The target is [ribosomal protein bS18]-alanine N-acetyltransferase from Gammaproteobacteria: MSPMLTIIRPMTEADVPSIIEIDREIHYSSWTEEWFYRALKEPYRAYVVEQDHQIFGFAVMRYIADEGELLNIGMAKHQQHQGYGKQLFLYLIKTAQQKNIRHIFLEVRASNATARRLYEQCGFQPIDVRKAYYQLPQVEEAIVYQLNL

The starting binder is a nanobody of 126 residues: QVQLQESGGGLVQAGGSLRLSCAASGGTSGIRIMAWFRQAPGKAREFAAGIRILSGRTDYEDSVKGRFTISRDNAKNTMYLQMNSLKPEDTAVYYCAADDPPGNGGIRDPNSDYYWGKGTQVTVSS

A model of the two together, with the target as the first chain:
Amino acid sequence: MSPMLTIIRPMTEADVPSIIEIDREIHYSSWTEEWFYRALKEPYRAYVVEQDHQIFGFAVMRYIADEGELLNIGMAKHQQHQGYGKQLFLYLIKTAQQKNIRHIFLEVRASNATARRLYEQCGFQPIDVRKAYYQLPQVEEAIVYQLNL
Amino acid sequence: QVQLQESGGGLVQAGGSLRLSCAASGGTSGIRIMAWFRQAPGKAREFAAGIRILSGRTDYEDSVKGRFTISRDNAKNTMYLQMNSLKPEDTAVYYCAADDPPGNGGIRDPNSDYYWGKGTQVTVSS
């Protein structure tokens, strides 16, 4: 039976246990439960991607003045590479525009070619390289991206 | 987790300059905001200058704007505060602060969930 609808919506407290499982699955250094609960409040905006009542993606933004920062984003491994990451990003961009955000920033491991390709397809431009930024699992540089809205 | 070490404080004559440094170590990849706060004797800790790590955008308290410049060296994980045209009223302990996302407040809020350095004394004589 095909799922009915993919929904992107604000994260709630009830979602946090599911989000933690995704975060731990996909990131070497995952956020604590406390950090996700903090992200439900100003100045953060947290969103989930769900289908058929199952949560399989999330993102956390912070907005200060006319700038947004993507602080964390994840998609369950079995749902990756199906276009849901792009749908989530388009939703984040639309929401940021509604809040009069003029710039969005993010950082990503230089080796994460899949994420970098997605960001560039969404109009992000590389603006900085941070050497030795990530220490684990091995030393690696970060690429800083900016999107102008 | 994050440890902050200030240096560069000292005694200087009014009109002089000092450059403060803040070296960050331990788990620094999550830092999004670094800032300098200062606390004069008998007064509350107040914001002086801050920098948003990803955008490079800076913010200054009005009393230091034009005289202080905040900057960073990403290769060394070090933030600097260049303080020019110093006045006796700039005398304070200067604290380095760094957030750890998600933070609880804005860049200017001393009650934000910052990691704090131990502080460095700046004394400006007349």

The site has a helical side bearing target Trp35, Arg38 and Ala39, with Trp31 and Tyr44 nearby. The target's strands present charged residues (Arg62, Glu67, Glu69, Glu107) among hydrophobic ones (Ile64, Leu71, Phe105, Val144), and a further segment runs from Asp128 into a loop carrying Tyr133 and Tyr134. The nanobody meets this surface mainly through its three binding loops, CDR1, CDR2 and CDR3. Its residues are numbered sequentially along the chain, without an antibody numbering scheme.

Every structure and every effect on binding described here comes from computation rather than experiment. Each design is built from, and compared with, the best one so far, called the parent.

Problem: Indicate whether Ser29Gly in CDR1, together with Pro102Met and Asn104Asp in CDR3, raises, lowers or preserves predicted binding.

Solution: It raises it. Binder Pro102 already rests against target Trp31, Trp35 and Tyr44. Met102 keeps those partners, reaches Arg38 and Ala39 as well, and makes backbone hydrogen bonds to Arg38 and Tyr44. Methionine is longer and more flexible than proline and has a backbone NH, which plausibly suits this aromatic patch. Binder Gly29 keeps a backbone hydrogen bond to target Tyr133 but gives up serine's packing there, while Asp104, like the asparagine, only grazes the target. Position 102 shows the clearest new contacts, but none of the three changes can be credited alone. All three pass into the new parent.

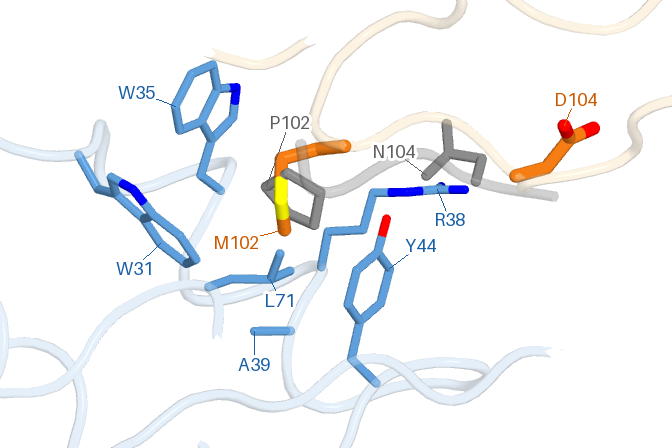
Pro102Met and Asn104Asp near target Trp31, Trp35, Arg38 and Tyr44, with old side chains gray, new ones orange and target residues blue. Here and below, any dashes link polar atoms that lie close in one sampled model; some don't hold up in repeat predictions, and the text doesn't count them.

Problem: Say we put Ser55Tyr into CDR2. Is the prediction a gain, a loss or no real change in binding?

Solution: A large loss. Binder Ser55 hydrogen-bonds to target Glu67 and lies against Phe105. With tyrosine there, the nanobody cannot be placed reliably on the target, so its new contacts are unknown. A likely reading is that this spot suits a small, neutral hydrogen-bond donor and lacks room for a ring. The parent stays.

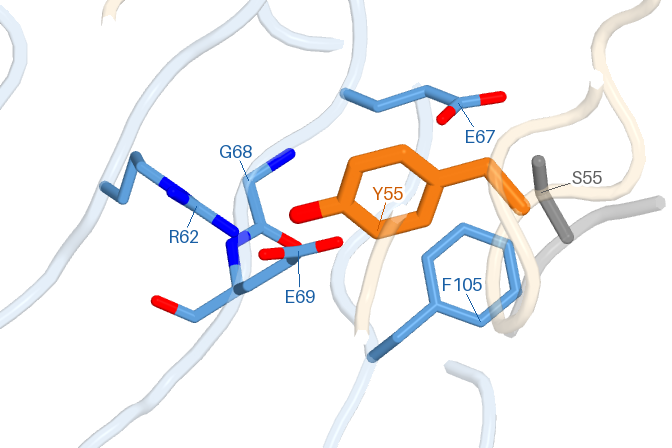
Ser55Tyr overlaid on the parent's pose, with target Glu67, Glu69 and Phe105.

Problem: I only have budget for designs expected to improve binding. Does one combining Gly30Val in CDR1, Leu54Val in CDR2 and Asp99Gly in CDR3 qualify?

Solution: It doesn't; predicted binding is flat. Binder Leu54 touches target Glu69, Phe105, Glu107 and Val144, whereas the shorter valine reaches only Phe105. Gly99 loses the salt bridge to target Arg62, but binder Asp100 picks one up, which may compensate. Val30 finds no lasting partner, and binder Pro101 and Met102 shed some contacts. The contacts do not fully explain why all this costs so little. None of these changes is kept.

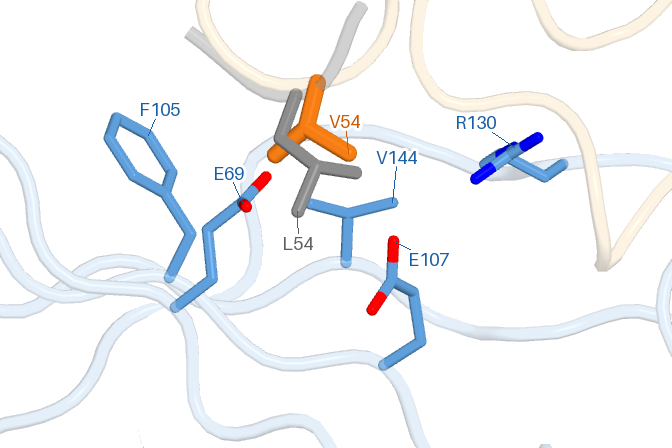
Leu54Val among target Glu69, Phe105, Glu107 and Val144.

Problem: Comment on whether Arg57Lys in CDR2 favours or disfavours modelled binding.

Solution: It does neither. Lysine reproduces arginine's salt bridges to target Asp66 and Glu67 and its packing against Glu67. Either long, positive side chain appears to satisfy this acidic pair. The parent retains Arg57.

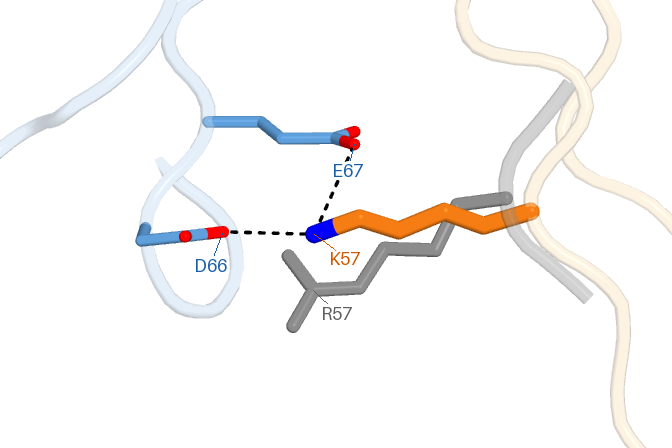
Arg57Lys beside target Asp66 and Glu67.

Problem: Would Gly103His in CDR3 be expected to tighten or loosen the grip on the target?

Solution: Loosen it, and greatly. The backbone of binder Gly103 hydrogen-bonds to target Tyr44, and the histidine design yields no trustworthy complex. Glycine fits tight spaces and adopts backbone angles that other residues resist, and either property could matter here. Gly103 stays.

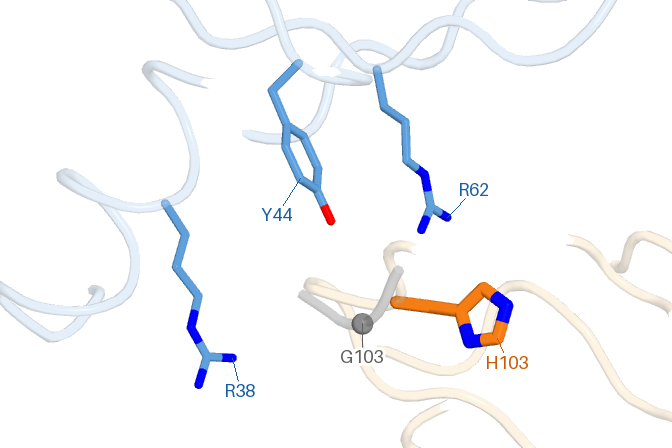
Gly103His with target Arg38, Tyr44 and Arg62.

Problem: Is the Leu54Ile design predicted to strengthen or weaken binding?

Solution: It is predicted to weaken it sharply. Leucine's fit against target Glu69, Phe105, Glu107 and Val144 gives way to an uncertain placement of the whole binder. Isoleucine is the same size but branches closer to the backbone. So does valine, however, which is tolerated alongside two other changes, so branching alone does not explain the loss. The parent keeps leucine.

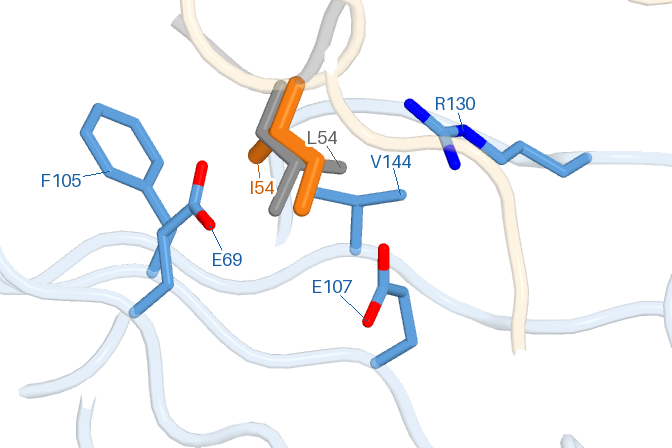
Leu54Ile among target Glu69, Phe105, Glu107 and Val144.

Problem: Indicate whether Ile33Leu in CDR1 raises, lowers or preserves computed binding.

Solution: It preserves it. Binder Ile33 only brushes target Ile64, and leucine makes no consistent contact, so little seems to be at stake in this swap. A backbone hydrogen bond appears between binder Gly103 and target Arg62 without evident benefit. The change is not carried forward.

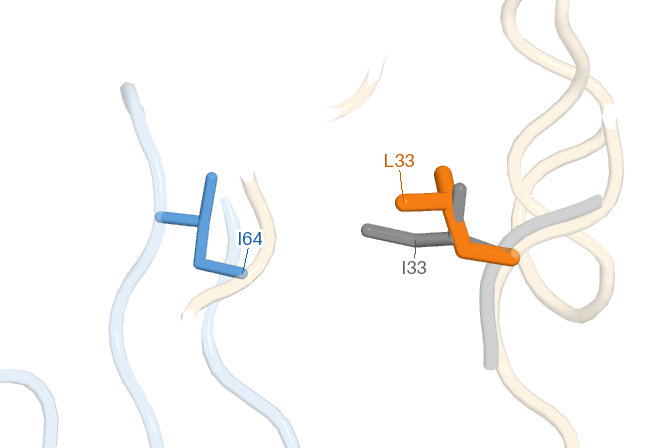
Ile33Leu near target Ile64.

Problem: Say we engineer Arg52Asp into CDR2. Gain, loss or no real change in predicted binding?

Solution: A large loss. Binder Arg52 forms a salt bridge with target Glu67, lies along Ile64 and hydrogen-bonds to that residue's backbone. The aspartate design has no dependable bound arrangement. Aspartate is probably too short to replace those contacts, and it brings negative charge to an already acidic patch. Arg52 remains.

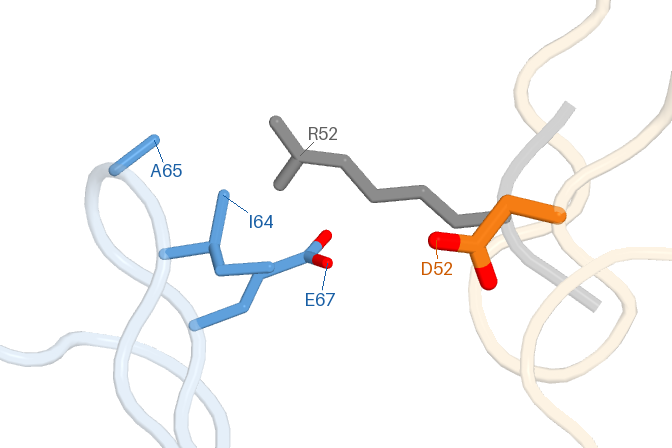
Arg52Asp with target Ile64, Ala65 and Glu67.

Problem: Only designs with better predicted binding are worth ordering. Does Thr28Tyr with Ile31Met, both in CDR1, plus Ile53Val in CDR2 qualify?

Solution: It doesn't; predicted binding falls steeply. In the parent, binder Thr28 and Ile31 both make backbone hydrogen bonds to target Arg130, which Ile53 touches lightly. New side chains could disturb the loop shape behind those bonds, but the resulting complex is too uncertain to show this, and no single change can be blamed. All three are dropped.

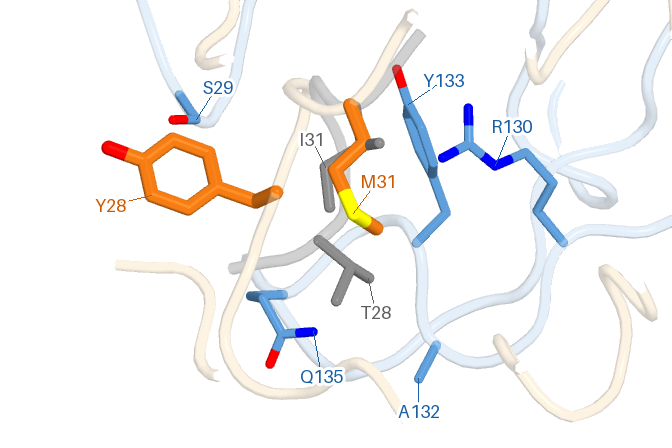
Thr28Tyr and Ile31Met overlaid on the parent's pose, with target Arg130, Ala132 and Tyr133.

Problem: Comment on whether Asp104His in CDR3 favours or disfavours predicted binding.

Solution: It strongly disfavours it. Binder Asp104 makes only glancing contact with target Arg38 and Pro43, yet histidine leaves the nanobody without a convincing position on the target. The contacts do not account for this. Lost long-range attraction to Arg38 or an altered loop shape are possibilities. Asp104 stays.

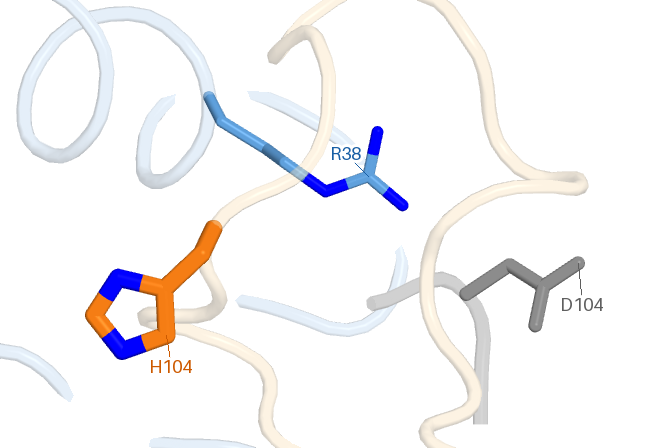
Asp104His overlaid on the parent's pose, near target Arg38.

Problem: Would Gly29Arg in CDR1 tighten or loosen the modelled grip on the target?

Solution: Tighten it, by a wide margin. Binder Gly29 offers just a backbone hydrogen bond to target Tyr133, whereas Arg29 lies against both Tyr133 and Tyr134. Arginine's long chain and flat, charged tip suit aromatic rings. That packing apparently outweighs the nearby positive charge of target Arg109, along with binder Arg32's loss of packing against target Arg62 and of a salt bridge to Glu69. This design becomes the parent.

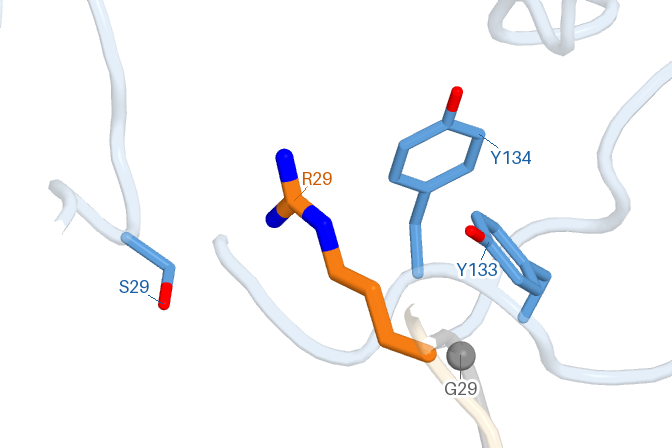
Binder Gly29Arg with the target's Ser29, Tyr133 and Tyr134.

Problem: Is Leu54Ala in CDR2 predicted to strengthen or weaken binding?

Solution: It is predicted to weaken it. In this parent, binder Leu54 contacts target Phe105, Glu107 and Val144, and alanine retains only Phe105. Binder Arg32 also trades its salt bridge with target Glu107 for one with Glu69, and binder Gly103 loses a hydrogen bond to target Arg62. Reduced hydrophobic packing may contribute, although the earlier design containing valine also keeps only Phe105 and holds level. The parent is unchanged.

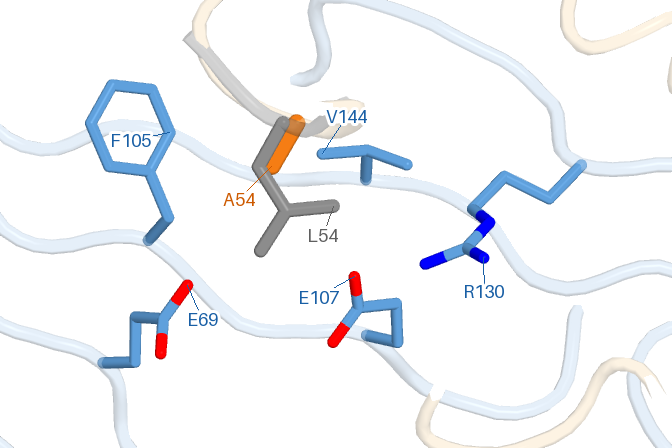
Leu54Ala facing target Phe105, Glu107 and Val144.

Problem: Indicate whether Asp99Glu in CDR3 raises, lowers or preserves predicted binding.

Solution: It raises it. Binder Asp99, salt-bridged to target Arg62 in earlier designs, hardly reaches it in the current parent. Glutamate carries the same charge on a chain one carbon longer and forms the bridge, so added reach is the likely benefit. A close approach between the positive charges of binder Arg32 and target Arg62 also disappears. Glu99 joins the parent.

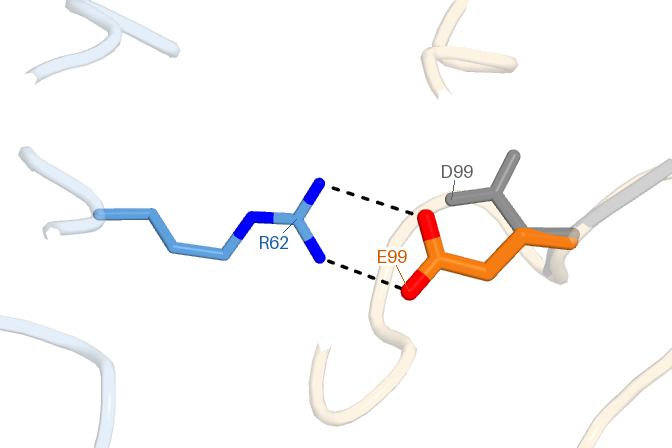
Asp99Glu beside target Arg62.

Problem: Say we introduce Gly105Tyr into CDR3. Gain, loss or no real change in computed binding?

Solution: No real change. Binder Gly105 skims target Arg62 and Ile64, and tyrosine settles against neither, while binder Gly103 loses its hydrogen bond to Arg62. There seems to be room for the ring but no partner for it. The parent keeps glycine.

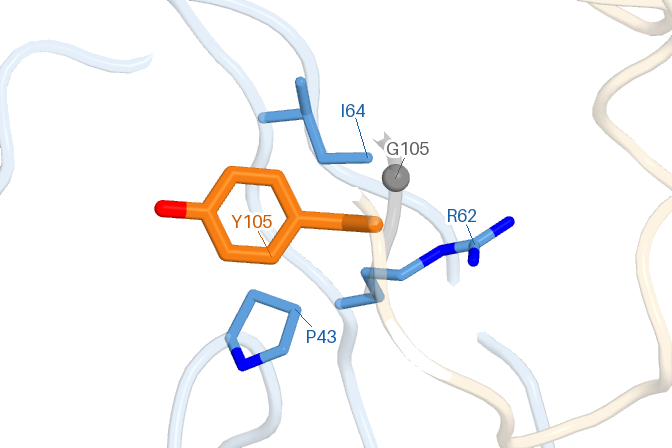
Gly105Tyr with target Pro43, Arg62 and Ile64.

Problem: My budget covers only predicted improvements in binding. Does Arg32Lys in CDR1 qualify?

Solution: It doesn't; predicted binding stays level. Like arginine, lysine forms a salt bridge with target Glu107, hydrogen-bonds to Tyr133, leans on Glu69 and sits near the like charge of Arg130. Only the contact with target Leu71 goes, which suggests that the shared polar contacts matter more. Arg32 is retained.

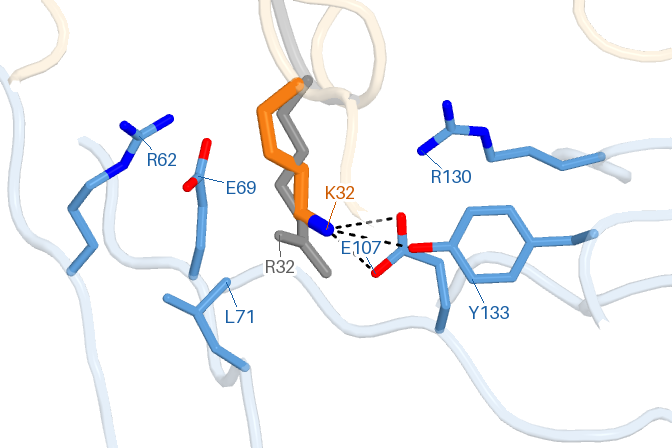
Arg32Lys among target Glu69, Leu71, Glu107, Arg130 and Tyr133.

Problem: Comment on whether Leu54Pro in CDR2 favours or disfavours modelled binding.

Solution: It disfavours it. Proline still touches target Phe105 and Val144 but no longer Glu107. Further off, binder Arg52 loses its salt bridge to target Glu67, and Asn74 in the nanobody framework loses contacts with target Asp128 and Lys131. Binder Arg72 also comes near the like charge of target Arg130. Proline's rigid backbone may shift how the nanobody sits, at a cost that a new bridge from binder Arg32 to target Glu69 does not cover. Leu54 stays.

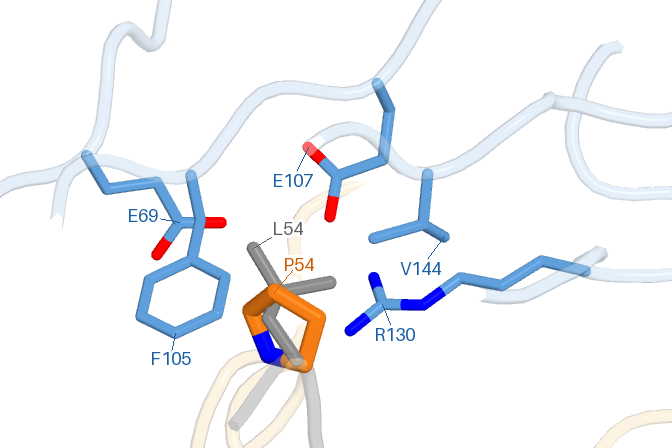
Leu54Pro facing target Phe105, Glu107 and Val144.

Problem: Would Ser55Asp in CDR2 be expected to tighten or loosen the grip?

Solution: Loosen it severely. Binder Ser55 hydrogen-bonds to target Glu67 beside Phe105, and with aspartate no reliable complex emerges. A carboxylate cannot donate that bond and would probably repel Glu67. Together with the tyrosine result, this points to a need for both small size and a suitable donor. The parent stands.

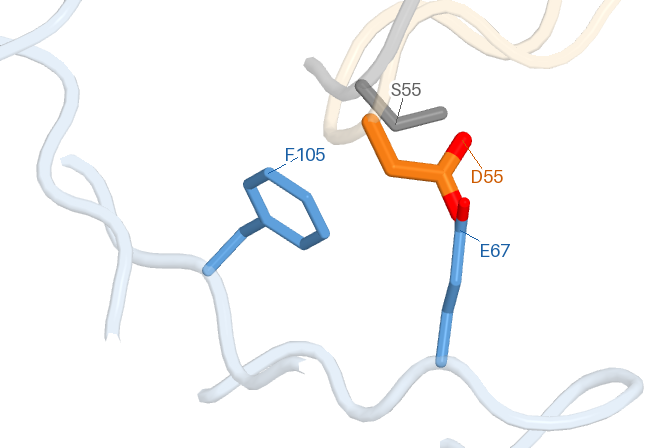
Ser55Asp overlaid on the parent's pose, with target Glu67 and Phe105.

The best design overall differs from the start by Ser29Arg, Asp99Glu, Pro102Met and Asn104Asp. It is predicted to bind far better than the starting nanobody, and its interface is modelled with confidence.

Its sequence is: QVQLQESGGGLVQAGGSLRLSCAASGGTRGIRIMAWFRQAPGKAREFAAGIRILSGRTDYEDSVKGRFTISRDNAKNTMYLQMNSLKPEDTAVYYCAAEDPMGDGGIRDPNSDYYWGKGTQVTVSS

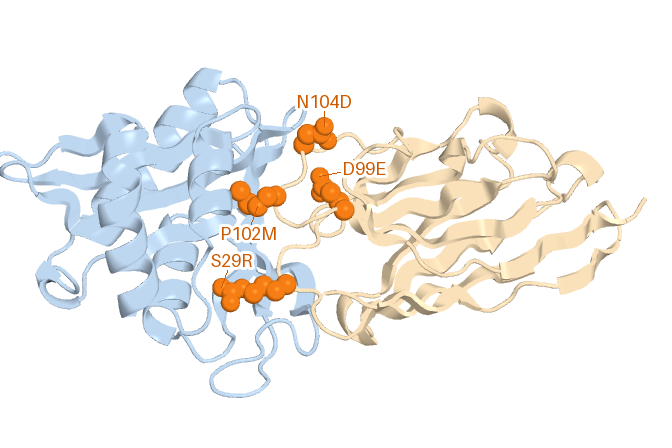
The whole final complex, with the target pale blue, the binder pale orange and the side chains that differ from the start as orange spheres.

Against this target, the predictions favour long side chains at both aromatic patches: binder Arg29 against target Tyr133 and Tyr134, and binder Met102 among target Trp31, Trp35 and Tyr44, although the methionine is never tested alone. Across the strands they favour complementary charge. Binder positions 32, 52 and 57 supply positive side chains to target Asp66, Glu67, Glu69 and Glu107, with lysine an acceptable substitute at 32 or 57, while glutamate at binder position 99 reaches target Arg62. Beside target Phe105, the preferred binder residues are leucine at 54 and a small, hydrogen-bonding serine at 55.

On the binder, the predictions argue against aspartate at 52 or 55, tyrosine at 55, and isoleucine, alanine or proline at 54. They favour keeping Gly103 and Asp104 over histidine at either position, and avoiding the combined replacement of Thr28, Ile31 and Ile53 tried here. Side chains that find no partner on the target, such as leucine at 33 or tyrosine at 105, bring no predicted gain.